Researcher: The target is a phage family protein from Tistrella, possibly a single domain of it: MTSHPDGADQAPRVTAADVDAAIVSEHFFTLGDAVSGAAPDRRVTYPASLDRVTVCVLTLHNGWVVTGKSACVSPALFDSDLGRRLARKAAVDKIWPLLGYELACRQSGGNVAWNS

The starting minibinder is: GEVTEEDLREARKILQKLKRELDRMRARYERKREEIRRTSKSKEDYRRRLRDELEPLLFILLEMTEGYSAFSGMFEISVENYKKQKAREARNN

The two are predicted to dock like this:
């Protein structure tokens, strides 16, 4: 049953479509990539495990950035496709409450504005 | 040692508990957001309450989401590795 008052019943709910629409870019890299990139002109060594930590960076339409990561501690079975999927899922999981907060901030209060 | 079936079973129980705690915090966050929307007396009061009451819950929720996602991801990887290990053992036997 729709027990909400009119207007209040249109209180914001973040949907999967809202999350998908909020993402304007996505990038993937490993922590090994990051360490190497931070020092491009110099040879740098780093523990091999950093190549098995995948980071996903999602940039949202309002300029906010979320990251997610996944780590595979088993070097023999590292799977970059799985790592990317898990890292992205972790980042997306953070988008939901952030979009809810953004939506609340846009509503500004007032009895009538959120009715539309 | 190697990951055992019992290790995975225990990890799954911990994950289930963490998911329930995360869901409870999500619900608390949503309830507070709605409460602020319904009960604020003015535009200034509304914005102040978002900052003072909701933002701290948002921070907590983001931290809990991070922790759950990390553990869930490691669990999924461990399950995949266990399956691959069992498949190899079956072929070699």
């Amino acid at each position: 049953m729709t027990s909400h008052p009119d207007g209040a019943d249109q209180a914001p709910r973040v949907t999967a479509a809202d999350v998908d629409a909020a993402i304007v870019s996505e990038h993937f890299f490993t922590l090994g990539d990051a360490v190497s990139g931070a020092a491009p002109d110099r040879r740098v060594t780093y523990p091999a495990s950093l190549d098995r930590v995948t980071v996903c960076v999602l940039t949202l339409h309002n300029g906010w950035v979320v990251t997610g990561k996944s780590a595979c501690v088993s070097p023999a079975l590292f799977d970059s496709d799985l790592g990317r999927r898990l890292a992205r899922k972790a980042a997306v999981d953070k988008i939901w409450p952030l979009l809810g907060y953004e939506l609340a901030c846009r509503q500004s209060g007032g009895n009538v504005a959120w009715n539309s | 040692g190697e990951v055992t079936e019992e290790d995975l079973r225990e990890a799954r129980k911990i994950l289930q508990k963490l998911k329930r705690e995360l869901d409870r915090m999500r619900a608390r966050y949503e309830r507070k957001r709605e409460e602020i929307r319904r009960t604020s007396k003015s535009k200034e009061d509304y914005r102040r309450r978002l900052r003072d009451e909701l933002e701290p819950l948002l921070f907590i929720l983001l931290e809990m989401t991070e922790g759950y996602s990390a553990f869930s991801g490691m669990f999924e990887i461990s399950v995949e590795n266990y399956k691959k290990q069992k498949a190899r053992e079956a072929r070699n036997n």

Modeller: All structures and binding changes here are computed predictions, not measurements.

Researcher: With L50W and L58F in the binder, is predicted binding stronger or weaker?

Modeller: Much weaker. In the binder's second helix, L50 rests on target A104 and C105, and L58 on target P97 and Y101. The aromatic rings may be too bulky, but the variant has no reliable pose to show this.

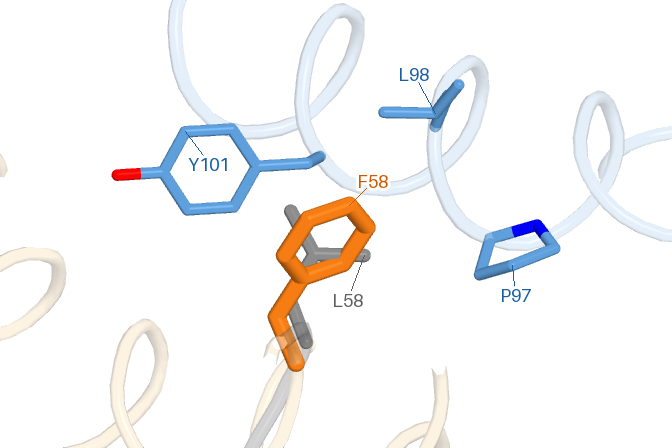
L58F laid onto the earlier pose near target P97, L98 and Y101, with the old side chain gray, the new one orange and target residues blue. These views use one predicted model apiece and draw its polar contacts as dashes; the text counts only contacts that most of the models share.

Researcher: Does Y29W, L62H and I77F enhance predicted affinity?

Modeller: No, it is greatly diminished. Y29, in the first helix, hydrogen-bonds to the target backbone at P97 and Y101. L62 lies against target K94 and L98, and I77 against target C72 and L86. Tryptophan lacks tyrosine's hydroxyl and histidine adds polarity, but with the pose uncertain, no single substitution can be blamed.

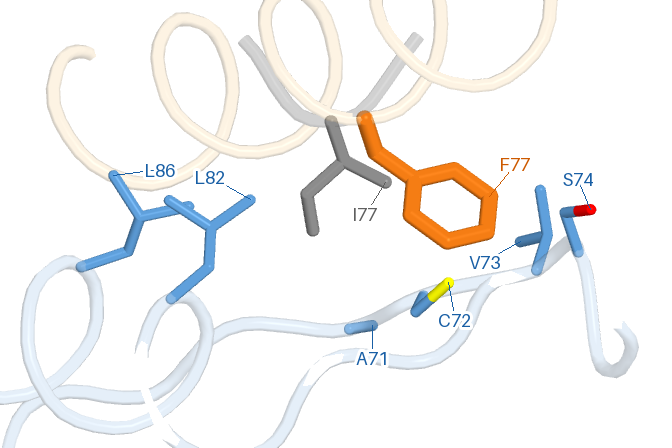
I77F laid onto the earlier pose near target A71, C72, L82 and L86.

Researcher: Is Y46H, L54D and E76A predicted to be better, worse or a tie?

Modeller: Far worse, with no dependable pose. Y46 hydrogen-bonds to the backbone of target A104, L54 meets target Y101, and E76 meets target L86. Putting a charge against the Y101 ring could be costly, though the other substitutions may contribute.

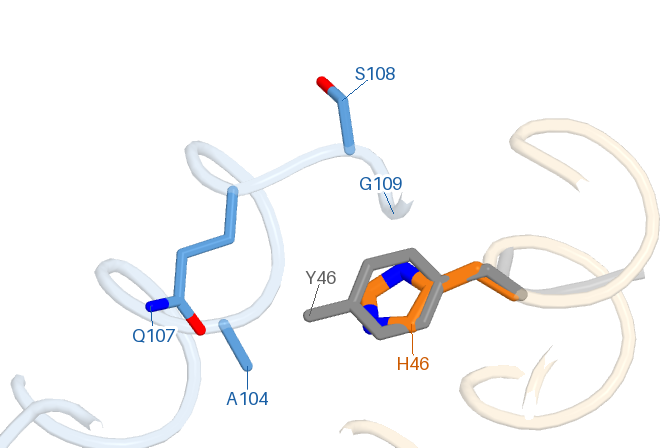
Y46H laid onto the earlier pose near target A104, Q107 and S108.

Researcher: Is predicted binding lost with T65I and I77Y?

Modeller: No, it's gained, and this becomes the baseline. I65 extends threonine's contact with target D93 to K94 and P97. Y77 keeps target C72 and L86, adds A71 and L82, and hydrogen-bonds to the backbone of D79 and G83. Broader nonpolar contact and an anchoring hydroxyl plausibly both help.

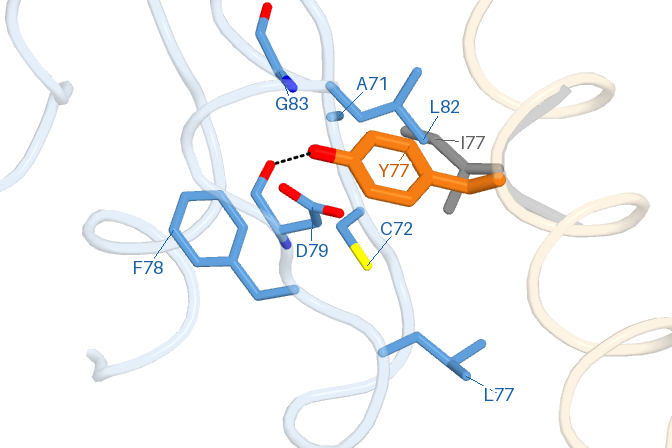
I77Y near target A71, C72, D79, L82 and G83.

Researcher: Up, down or flat: predicted binding after L61D and K84Y?

Modeller: Down. Y84 reaches target L77, which lysine only grazed. D61 still meets target P97, but a carboxylate probably suits that nonpolar ring less than leucine does.

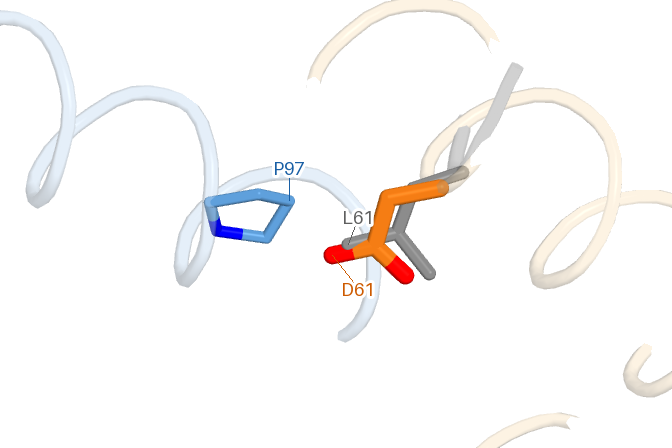
L61D beside target P97.

Researcher: Would R38Y and S69D make a stronger or weaker predicted binder?

Modeller: Neither, so the baseline stays. Y38 trades a faint touch on target V112 for contact with A11. D69 keeps serine's contact with target A90 and forms a salt bridge with K89, but sits near the negative D93. Attraction and repulsion may cancel.

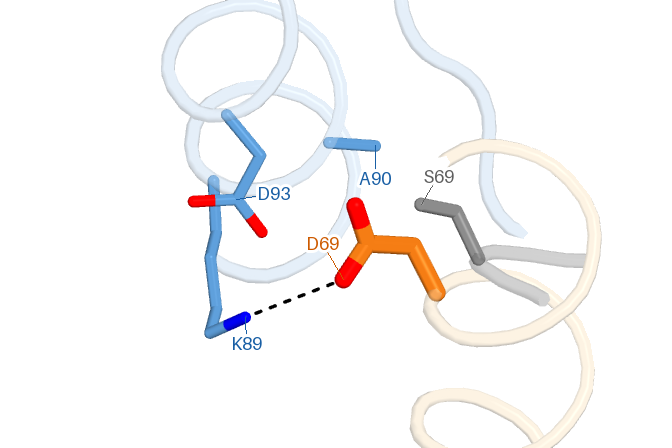
S69D near target K89, A90 and D93.

Researcher: Does G73L with N81R show enhanced affinity in the model?

Modeller: No, it falls sharply. R81 still meets target L77, and L73 presses on target S70 and L86, where glycine hardly touched. Binder Y77 loses its backbone hydrogen bonds, suggesting that added bulk nearby displaces it.

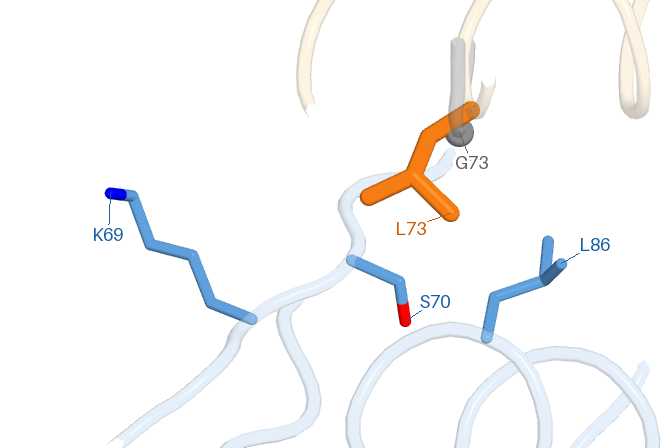
G73L near target K69, S70 and L86.

Researcher: How would you tag the prediction for R51Y and E66D: better, worse or tie?

Modeller: Tie. Either residue at binder position 51 only brushes target Y101. The shorter D66 keeps the salt bridge to target K94 and gives up the one to target K69, apparently at little cost.

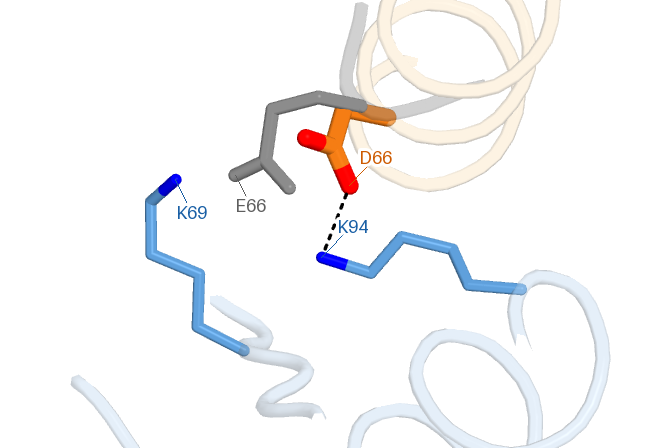
E66D near target K69 and K94.

Researcher: Is modelled binding lost with R47E and E66D?

Modeller: No, it's gained, and both enter the baseline. E47 settles against target S108, where arginine had no steady contact, while D66 again pairs with target K94. Since E66D tied alongside R51Y, R47E is the likelier contributor, though it never appears alone.

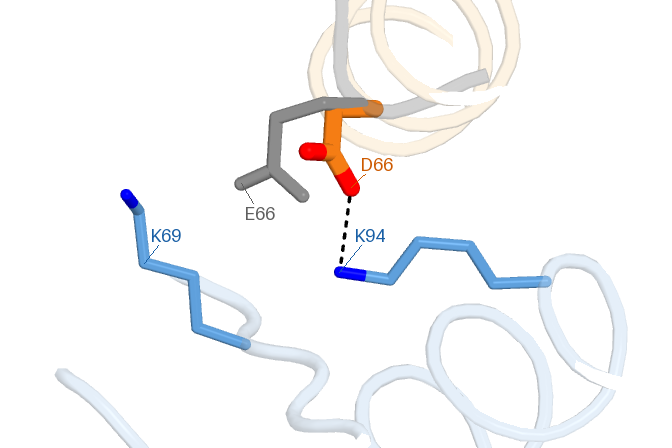
E66D near target K69 and K94, in the variant with R47E.

Researcher: Up, down or flat for the prediction with R33P, E55L and S69N?

Modeller: Up, and all three are carried forward. P33 keeps target A104 but leaves G100. L55 swaps a hydrogen bond to target Y101 for purely nonpolar contact. N69 adds hydrogen bonds to target K89 and D93, as a neutral amide can both accept and donate. Binder S40 also gains a backbone hydrogen bond with target N115. The credit can't be divided.

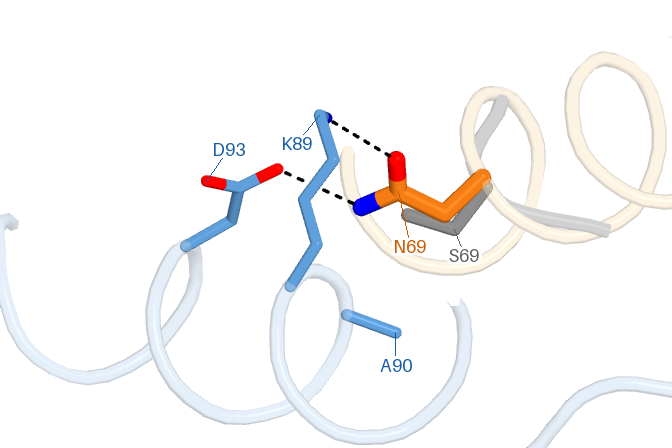
S69N near target K89, A90 and D93.

Researcher: With L50F and E76V, is expected binding stronger or weaker?

Modeller: Weaker. F50 keeps target A104 and C105, and V76 adds target L82 to L86. However, binder S40 loses its bond to target N115, and binder K43 and E47 lose interactions with target S108. The larger ring may push that end away.

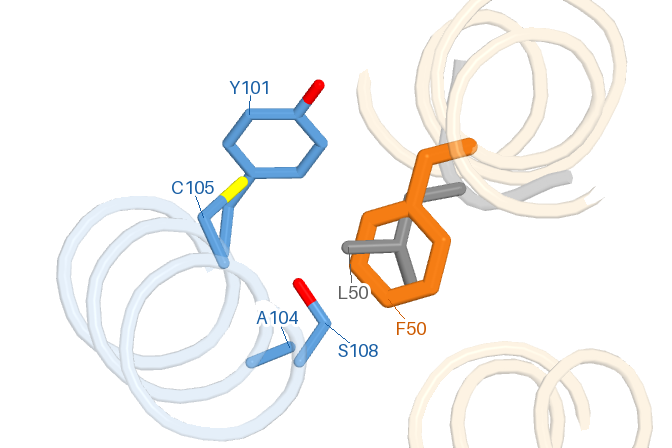
L50F near target Y101, A104, C105 and S108.

Researcher: Does L58A with L61I enhance computed affinity?

Modeller: No, it's comparable. A58 gives up target P97, L98 and Y101, while I61 keeps P97 and adds W96. Binder R26 and Y29 also reach target W96, which may compensate.

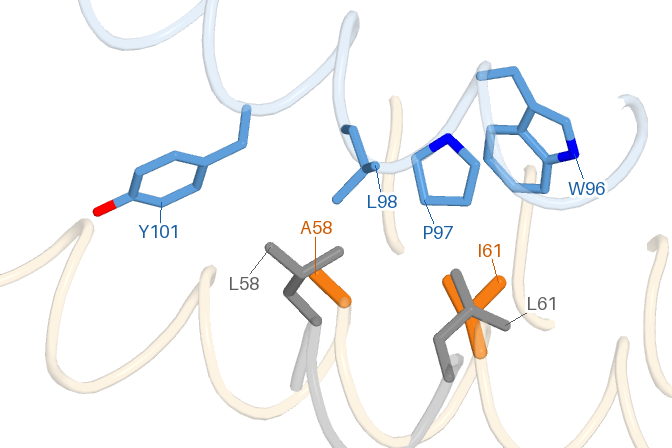
L58A and L61I near target W96, P97, L98 and Y101.

Researcher: Better, worse or tie in the model: L61I, N69L and E76Y?

Modeller: Far worse. I61 stays on target P97 and was tolerated before, pointing toward the other two. L69 keeps target A90 but cannot hydrogen-bond to K89 or D93. Y76 shifts from target L86 to L82, and neighbouring binder Y77 loses its backbone bonds.

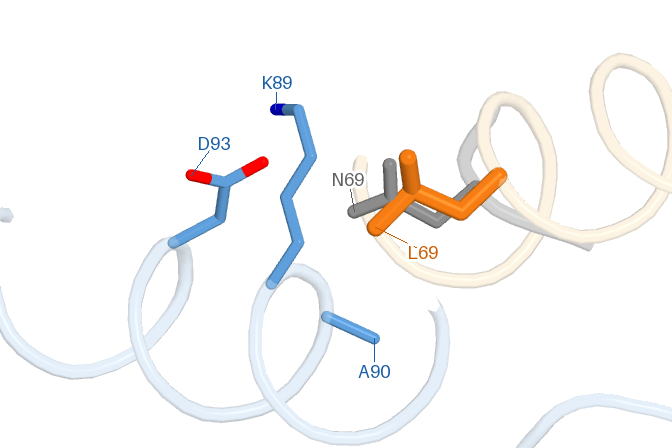
N69L near target K89, A90 and D93.

Researcher: Is predicted binding lost with S40D and K84R?

Modeller: No, it's preserved. In the loop between the binder's helices, D40 loses serine's contacts with target W114 and N115, while R84 gains target L77. Those loop contacts seem dispensable, or their loss is offset.

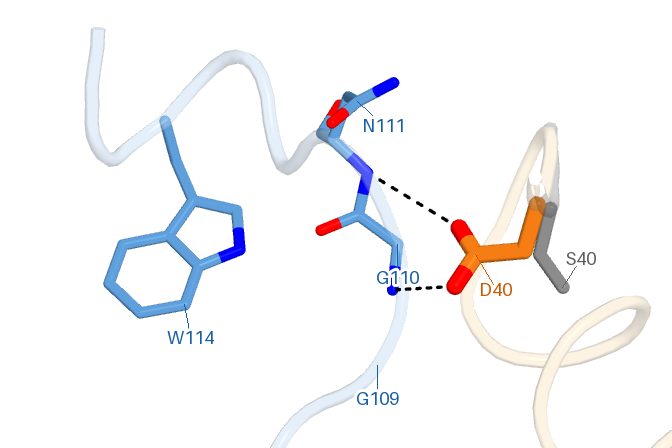
S40D near target G109, G110, N111 and W114.

Researcher: Up, down or flat: modelled binding after E30L, L58M and E80Q?

Modeller: Flat. L30 loses only a faint touch on target R13, and Q80 gains a hydrogen bond to target D79. Flexible, nonpolar M58 covers target P97, L98 and Y101 much as leucine does.

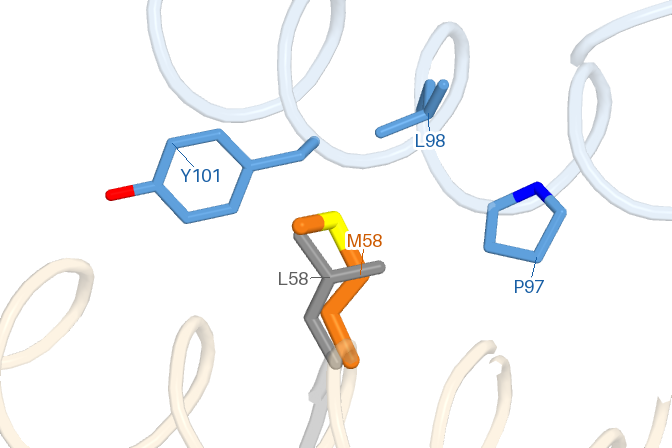
L58M near target P97, L98 and Y101.

Researcher: Would K43E and N69K give stronger or weaker predicted binding?

Modeller: Much weaker. E43 retains target S108 and W114. K69 replaces asparagine's hydrogen bonds with a salt bridge to target D93, but crowds the positive K89, and binder I65 slips off target P97. Lysine's length and charge may both fit poorly, though K43E could contribute.

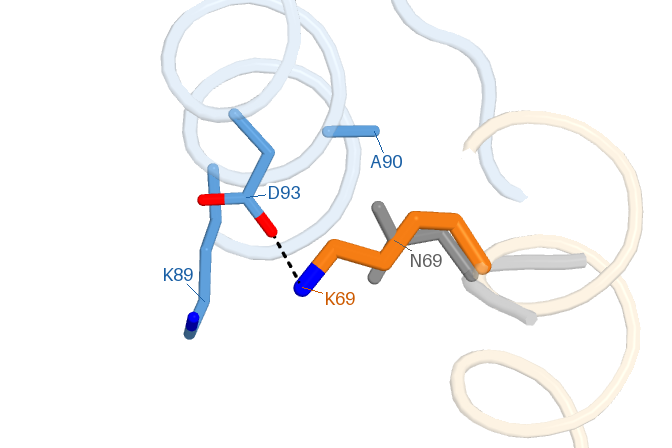
N69K near target K89, A90 and D93.

Researcher: Does Y29L, I65E and K84V show enhanced predicted affinity?

Modeller: No, diminished. L29 loses tyrosine's hydrogen bonds to the target backbone. E65 gives up target K94 and P97 and puts negative charge beside D93. Either could explain the decline, while V84 merely grazes target L77.

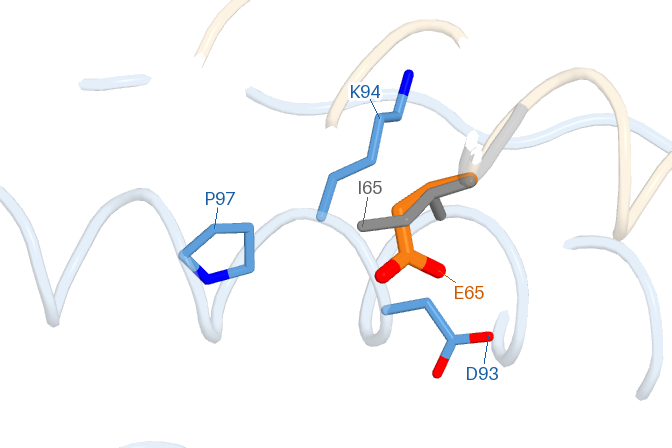
I65E near target D93, K94 and P97.

Researcher: What tag does the prediction give K43A with L54E: better, worse or tie?

Modeller: Far worse, and no pose is trustworthy. K43A removes a long side chain from target S108 and W114. L54E places an acid against target Y101, echoing the variant with L54D.

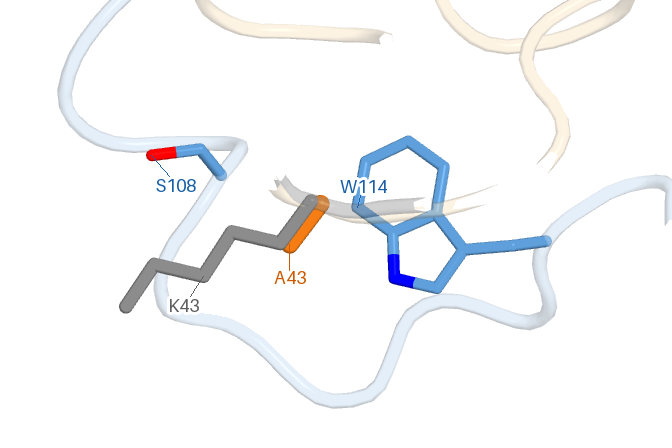
K43A laid onto the earlier pose near target S108 and W114.

Researcher: Is expected binding lost with R38Q and K43A?

Modeller: No, it's preserved. Q38 skims target N115 as arginine did, and A43 keeps target W114 while losing S108. That K43A is tolerated here implicates L54E in the previous variant.

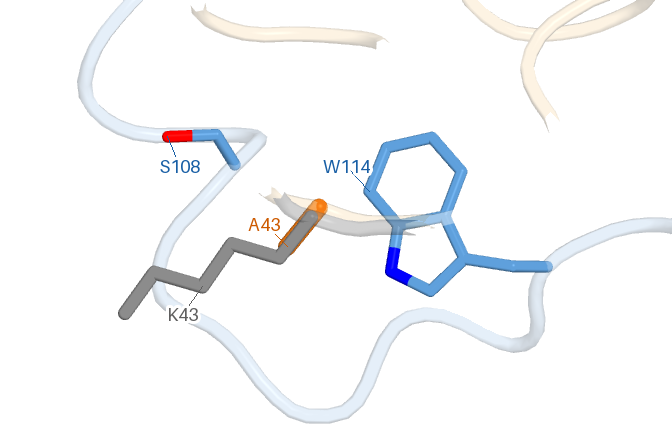
K43A near target S108 and W114, in the variant with R38Q.

Researcher: Which design is best overall?

Modeller: The baseline carrying R33P, R47E, E55L, T65I, E66D, S69N and I77Y, predicted to bind far better than the start: GEVTEEDLREARKILQKLKRELDRMRARYERKPEEIRRTSKSKEDYERRLRDELLPLLFILLEMIDGYNAFSGMFEYSVENYKKQKAREARNN

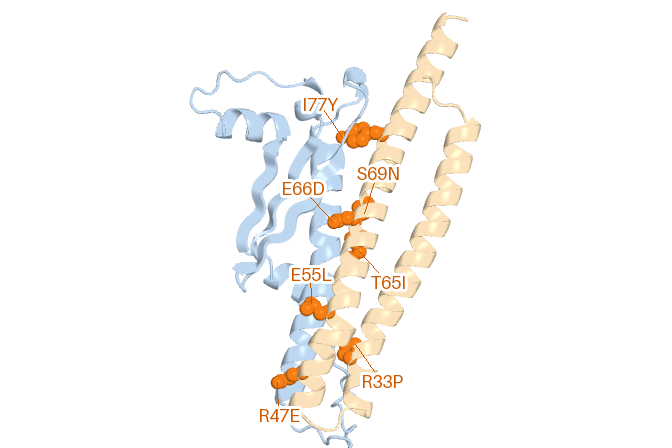
The final complex, with the target pale blue, the binder pale orange and side chains that differ from the start as orange spheres.

Researcher: What does this target want from a binder?

Modeller: The predictions favor a nonpolar helical face along target P97, Y101, A104 and C105, supplied by leucines at binder positions 50, 54, 55 and 61 and isoleucine at 65. Binder position 58 also accepts methionine, or alanine alongside I61. Binder tyrosines 29, 46 and 77 add hydrogen bonds to the target backbone. Among polar contacts, the predictions favor binder N69 between target K89 and D93, an acid at 66 facing target K94, and E47 at target S108.

They disfavor variants with acids at binder positions 54, 61 or 65, aromatics at 50, leucine or lysine at 69, or added bulk near Y77. Because the substitutions come in groups, these individual preferences remain inferences.